How do you bind a surface that asks for several kinds of chemistry at once? The site before us mixes acidic and basic side chains with aromatic rings and loops of small residues. A partner has to pay for stripping water from the charges while fitting closely around everything else. Our target is the RNase P subunit RPR2 from Halobacteria, and our binder is an antibody Fv. All the structures and outcomes here are computed predictions, with no experiment behind them.

Here is the target: MVRHDTATCPDCDSLLWFGTKSEGNGWAVYYECTACGFERRAGRIAMADVDDRDAVWERAEGMGEQF

And here is the starting antibody: VH: QVQLQESGPGLVKPSETLSLTCTVSGGSISSDDYNWGWIRQPPGKGLEWIGSIHSSRYTRYNPSLKSRVTISVDTSKNQFSLKMNSMTAADTAVYYCARQQYLEVGGFPEDYRPVFAYWGQGTLVTVSS VL: QSALTQPPSVSGAPGQRVAISCTGSSANIGVLNDVHWYQQLPRTAPKLLIYGDDERPSGVPDRFSGSQSGTSASLVITGLQPEDEADYFCQSKDSERRVYVFGTGTKVTVL

Numbering runs sequentially along each chain. Antibody residues carry HC for heavy chain or LC for light chain, and unlabelled residues belong to the target. Each variant is built on, and compared with, the best design so far, which I call the reference.

We begin in CDR-H3, where HC Pro114 to Tyr is expected to strengthen the complex greatly. Both side chains lie against Thr34. With tyrosine in place, HC His54 gains a hydrogen bond to that threonine and HC Asn35 shifts its bond to the threonine's backbone, while HC Asp111 leaves Trp57. Perhaps the larger ring, or release from proline's backbone constraint, seats the antibody better around Thr34. This becomes the reference.

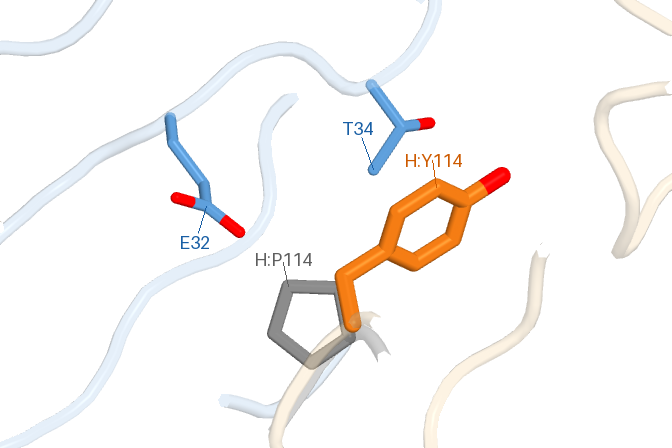
HC Pro114 to Tyr beside Glu32 and Thr34, with the old side chain gray, the new one orange and target residues blue. Dashes in these pictures mark polar contacts in a single prediction; the description keeps to bonds found in a majority of the models.

In CDR-L3, predicted binding after LC Arg98 to Asn is worse than that of the reference. Arginine forms a salt bridge with Asp11 and rests on Gly37 and Phe38. The shorter, neutral asparagine keeps Gly37 and hydrogen-bonds to the Cys36 backbone. LC Lys93 also trades its Glu32 salt bridge for other contacts. The new interactions apparently fail to repay the lost charge pairs here, so the reference stands.

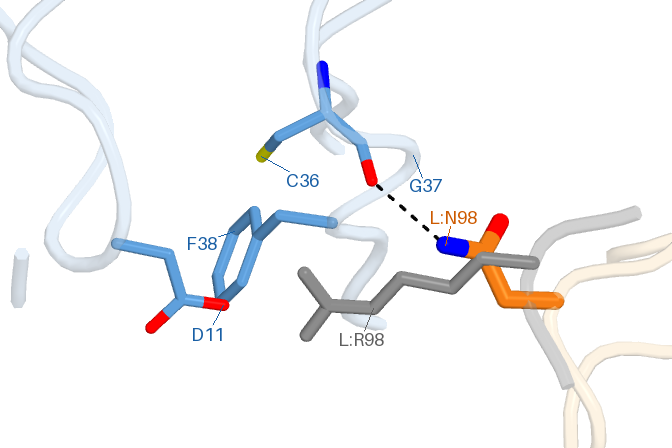
LC Arg98 to Asn with Asp11, Cys36, Gly37 and Phe38.

Should we change HC Tyr112 to Gly, recognition is predicted to continue about unaltered. The ring lies on Met1, which glycine hardly reaches. But CDR-H3 finds other partners: the backbones of HC Pro109 and HC Glu110 bond to Met1, and the latter to Thr20 too, as contacts with Arg53 and Trp57 go. That looks like an even exchange, and we keep the reference.

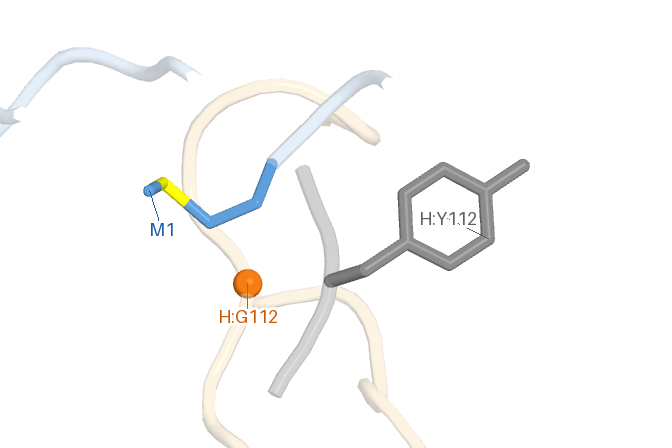
HC Tyr112 to Gly next to Met1.

For HC Tyr58 to Arg, in CDR-H2, the modelled effect is strongly unfavorable. Both residues cover Cys12, Ala35 and Cys36, although HC His54 now loses its hydrogen bond to Thr34. A flat ring plausibly suits this largely nonpolar patch better than a flexible, charged chain does. We leave the substitution behind.

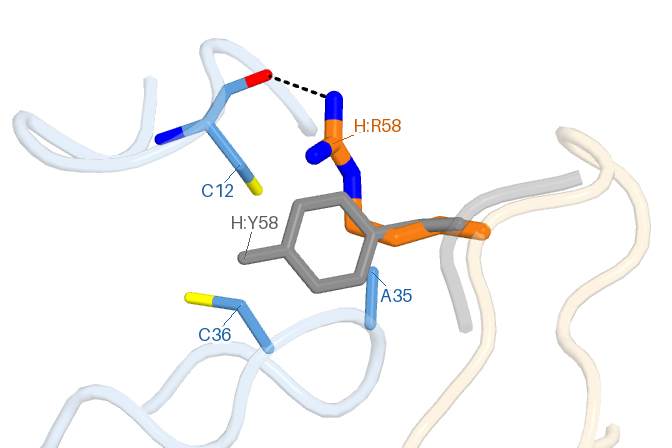
HC Tyr58 to Arg against Cys12, Ala35 and Cys36.

The next variant combines HC Leu103 to Arg, HC Tyr112 to Gly, LC Asn33 to Lys and LC Arg98 to Asn, and its predicted affinity increases. HC Arg103 reaches Trp17, where leucine had no lasting contact. In CDR-L1, LC Lys33 forms a salt bridge with Glu39, which asparagine only grazed, and its backbone bonds to Lys21. HC Gly112 gives up Met1 as HC Arg113 settles onto it, and LC Asn98 again exchanges Asp11 for the Cys36 backbone.

The added charge pair is an attractive explanation, but we cannot single it out. All four substitutions go forward, including one that hurt on its own and one that made no real difference.

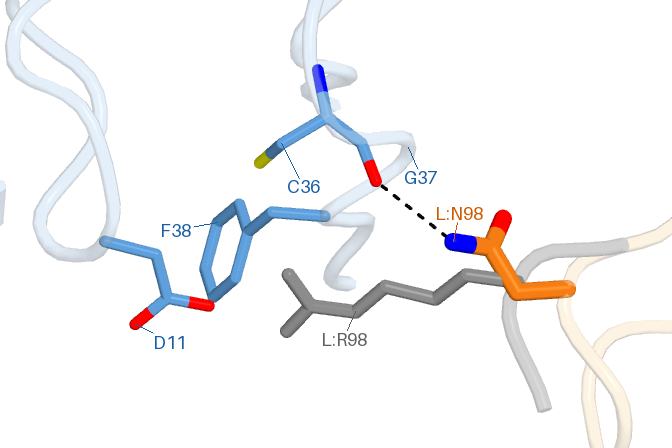
LC Arg98 to Asn within the combined variant, with Asp11, Cys36, Gly37 and Phe38.

Back in CDR-H3, HC Arg113 to Asn is expected to weaken the complex severely. Arginine lies along Met1 and pairs with Glu32, whereas the variant cannot be placed reliably on the target. Asparagine presumably lacks the reach and charge for that job. We keep arginine.

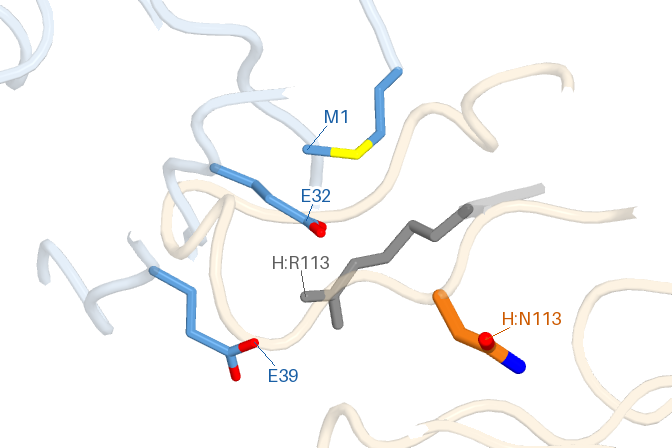
HC Arg113 to Asn, laid onto the earlier design's pose, with Met1, Glu32 and Glu39.

Computed binding after HC Arg103 to Ile is far worse than that of the reference. Isoleucine makes no persistent contact, so the packing on Trp17 goes. Elsewhere, HC Asp32 loses its salt bridge to Arg3 and HC His54 releases Thr34, despite some new contacts from CDR-H3. Since leucine served here earlier without touching the target, I suspect a wider shift in the pose, beyond the missing tryptophan contact. The reference stays.

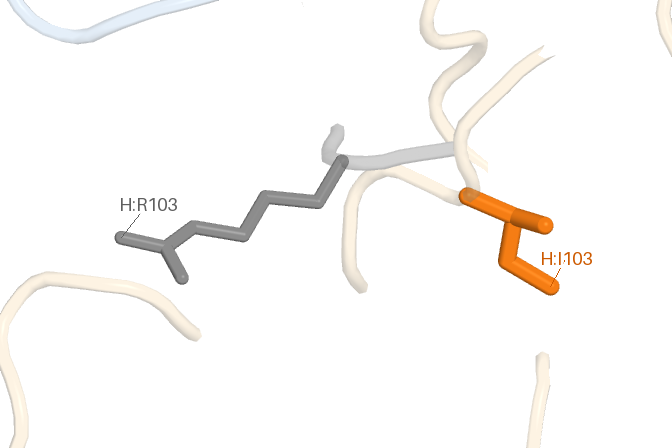
HC Arg103 to Ile, with the old binder laid onto the new pose and no target residue near enough to draw.

Should we make HC Asp32 to Glu, HC Tyr58 to Phe, HC Arg60 to Ile and HC Arg103 to Asn together, recognition is predicted to deteriorate sharply. The original residues engage, respectively, Arg3, the patch around Ala35, Cys36 and Trp17. No dependable pose emerges, so we cannot tell whether the conservative changes or the lost arginines are responsible. None is kept.

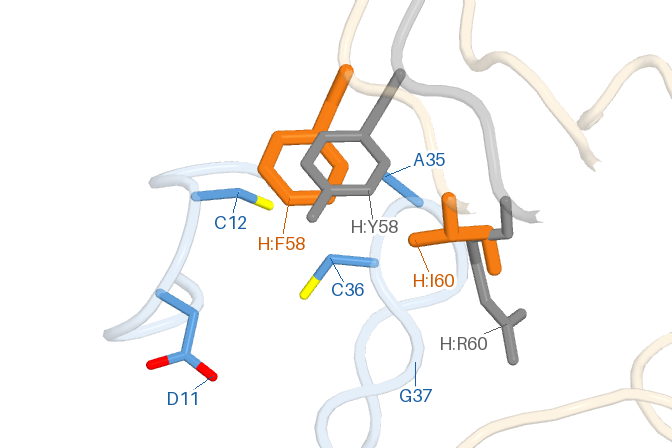
HC Tyr58 to Phe and HC Arg60 to Ile with Asp11, Cys12, Ala35, Cys36 and Gly37.

Pairing HC Tyr102 to Arg with LC Leu32 to Thr is, by prediction, highly unfavorable. The tyrosine sits among Trp17, Glu32 and Thr34 with its backbone bonded to Met1, and the leucine leans on Tyr30. The variant's position is uncertain. Both changes replace good packing surfaces with more polar ones, and either could be costly. We retain neither.

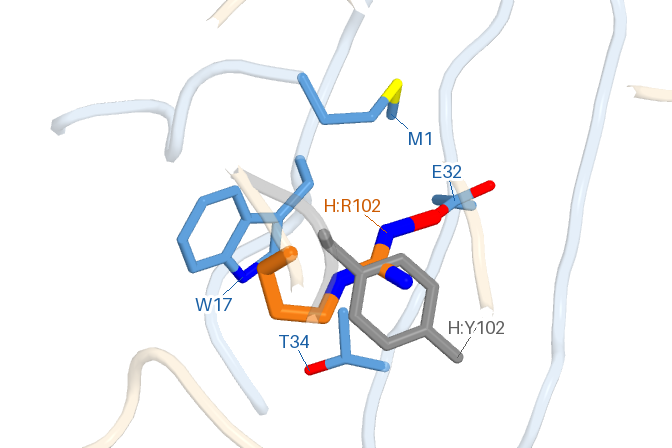
HC Tyr102 to Arg with Met1, Trp17, Glu32 and Thr34.

With HC Arg113 to Ser, predicted affinity decreases steeply. Again there is no trustworthy arrangement to inspect. Serine, like asparagine, is short and neutral, and probably cannot both cover Met1 and pair with Glu32. The reference is unchanged.

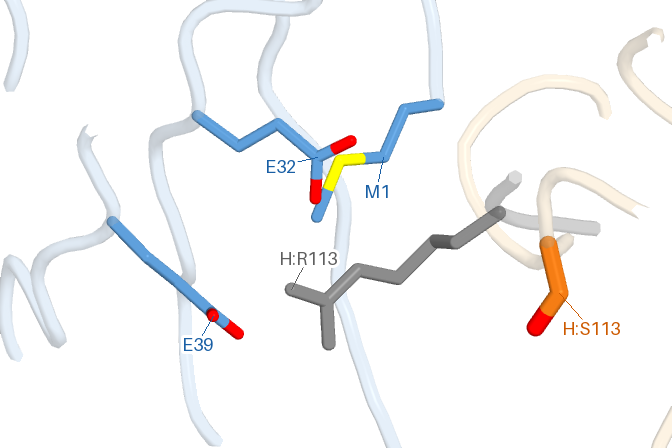
HC Arg113 to Ser with Met1, Glu32 and Glu39.

Now take HC Arg60 to Lys, HC Tyr102 to Phe, HC Arg113 to Ala and LC Ser95 to Ala, which together are expected to weaken the complex greatly. The binding mode is unresolved. Chemically, we have shortened a side chain on Cys36, removed the hydroxyl from the ring by Trp17, and deleted groups that bond to Glu32 and Glu39. Losing HC Arg113 could be enough, so we learn little about the others and discard the set.

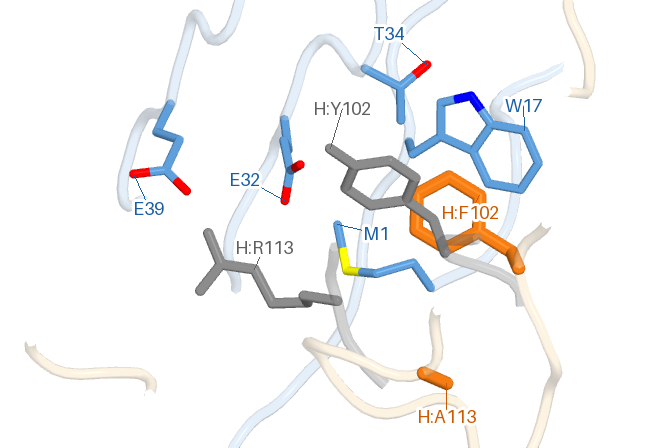
HC Tyr102 to Phe and HC Arg113 to Ala with Met1, Trp17, Glu32, Thr34 and Glu39.

Modelled binding after HC Arg60 to Met plus HC Tyr102 to Leu falls far below that of the reference. One removes the charge beside Cys36, and the other the ring between Trp17 and Thr34. Nonpolar bulk alone seems insufficient in at least one place, but without a convincing pose we cannot say which. Neither goes forward.

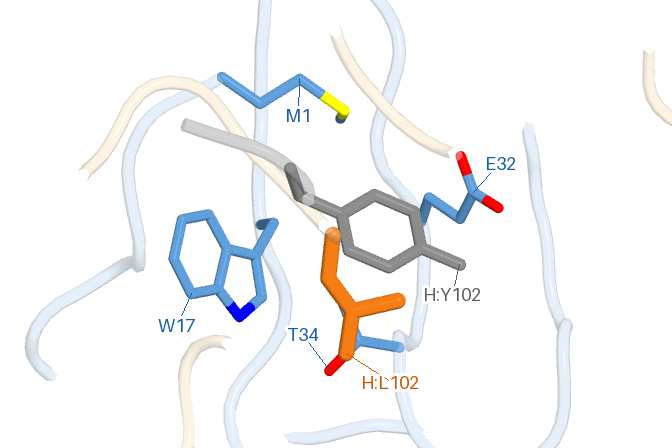
HC Tyr102 to Leu, laid onto the earlier design's pose, with Met1, Trp17, Glu32 and Thr34.

Should we combine HC Glu104 to Ile with LC Leu32 to Ile, recognition is predicted to improve. Neither HC Glu104 nor its replacement holds onto the target, and LC Ile32 meets Tyr30 just as leucine does. HC Pro109 regains Trp57, while HC Arg103 leaves Trp17. These contacts do not really explain the gain, though removing an acid near an acidic surface might contribute. This is our new reference.

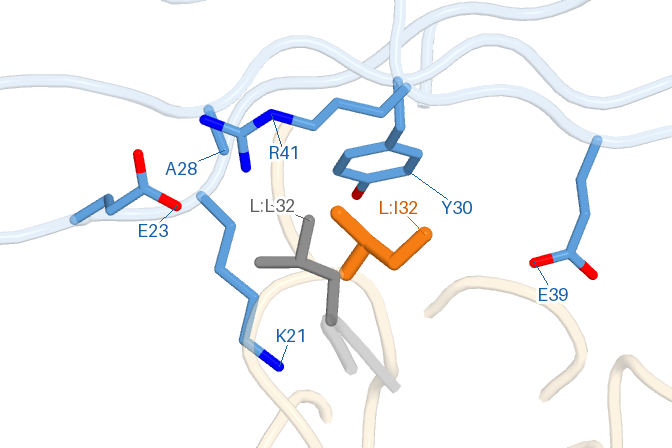
LC Leu32 to Ile with Lys21, Glu23, Ala28, Tyr30, Glu39 and Arg41.

For HC Arg113 to Lys with LC Ile32 to Leu, the computed effect is strongly unfavorable. By now the arginine packs against Met1 and Tyr30 and bridges Glu32 and Glu39, whereas lysine merely brushes Tyr30. Leucine keeps Tyr30 and adds Arg41, but HC Asp33 loses Trp17 and LC Asp53 loses Lys21. With two substitutions the blame is uncertain, yet the contacts suggest that charge alone cannot replace arginine's broad guanidinium group. We keep the reference.

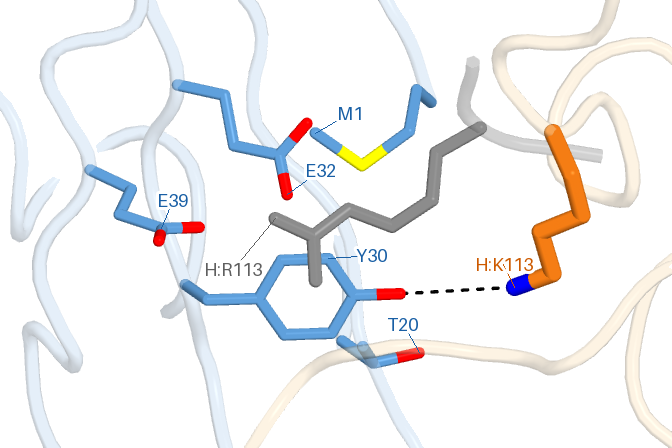
HC Arg113 to Lys with Met1, Thr20, Tyr30, Glu32 and Glu39.

In CDR-H1, HC Asp33 to Phe lowers predicted affinity greatly. Both side chains touch Trp17, but only aspartate forms a salt bridge with Arg3. An aromatic neighbor for the tryptophan apparently cannot replace that pairing, so aspartate stays.

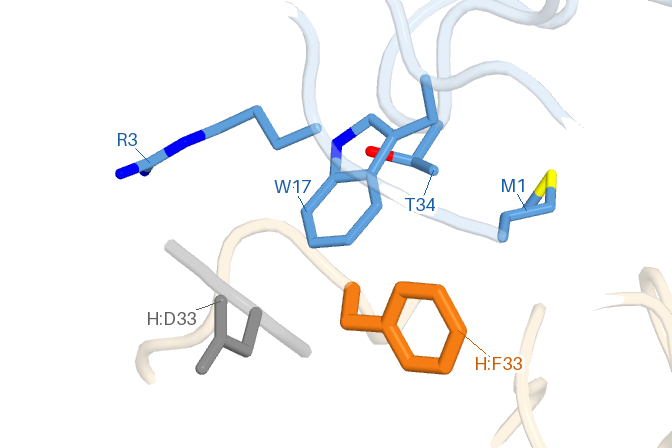
HC Asp33 to Phe with Met1, Arg3, Trp17 and Thr34.

The best design therefore carries HC Leu103 to Arg, HC Glu104 to Ile, HC Tyr112 to Gly, HC Pro114 to Tyr, LC Leu32 to Ile, LC Asn33 to Lys and LC Arg98 to Asn. It is predicted to bind far better than the start, with a confidently modelled interface.

Here is its sequence: VH: QVQLQESGPGLVKPSETLSLTCTVSGGSISSDDYNWGWIRQPPGKGLEWIGSIHSSRYTRYNPSLKSRVTISVDTSKNQFSLKMNSMTAADTAVYYCARQQYRIVGGFPEDGRYVFAYWGQGTLVTVSS VL: QSALTQPPSVSGAPGQRVAISCTGSSANIGVIKDVHWYQQLPRTAPKLLIYGDDERPSGVPDRFSGSQSGTSASLVITGLQPEDEADYFCQSKDSERNVYVFGTGTKVTVL

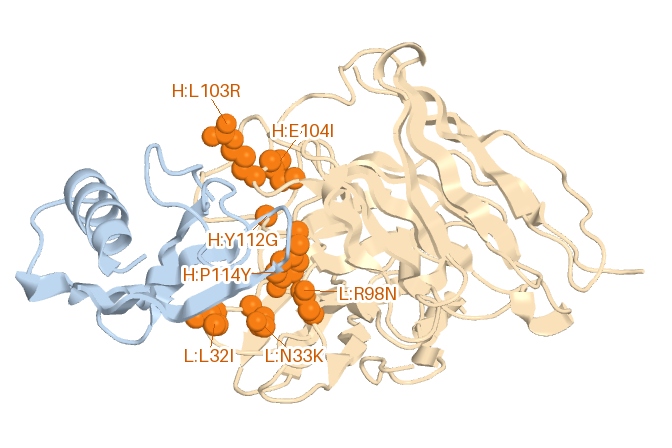
The whole final complex, target pale blue and binder pale orange, with side chains that differ from the start as orange spheres.

So what does this target want? The predictions favor positive charge facing Glu32 and Glu39, above all from HC Arg113, alongside LC Lys33 and LC Lys93. They favor acids opposite the basic residues: HC Asp33 and HC Asp32 at Arg3 and, judging only from contacts, LC Asp34 and LC Asp53 at Lys21. HC Tyr58 suits the cysteine and alanine patch, HC Tyr114 is preferred to proline, and HC His54 and HC Asn35 supply hydrogen bonds to Thr34. HC Tyr102 and HC Arg60 look worth keeping, although neither is tested alone.

The predictions argue against replacing HC Arg113, putting arginine in place of HC Tyr58, trading HC Asp33 for a ring, or changing HC Arg103 to Ile. They favor a binder that matches each charge with a partner of suitable shape and keeps its aromatic rings on the less polar ground between them.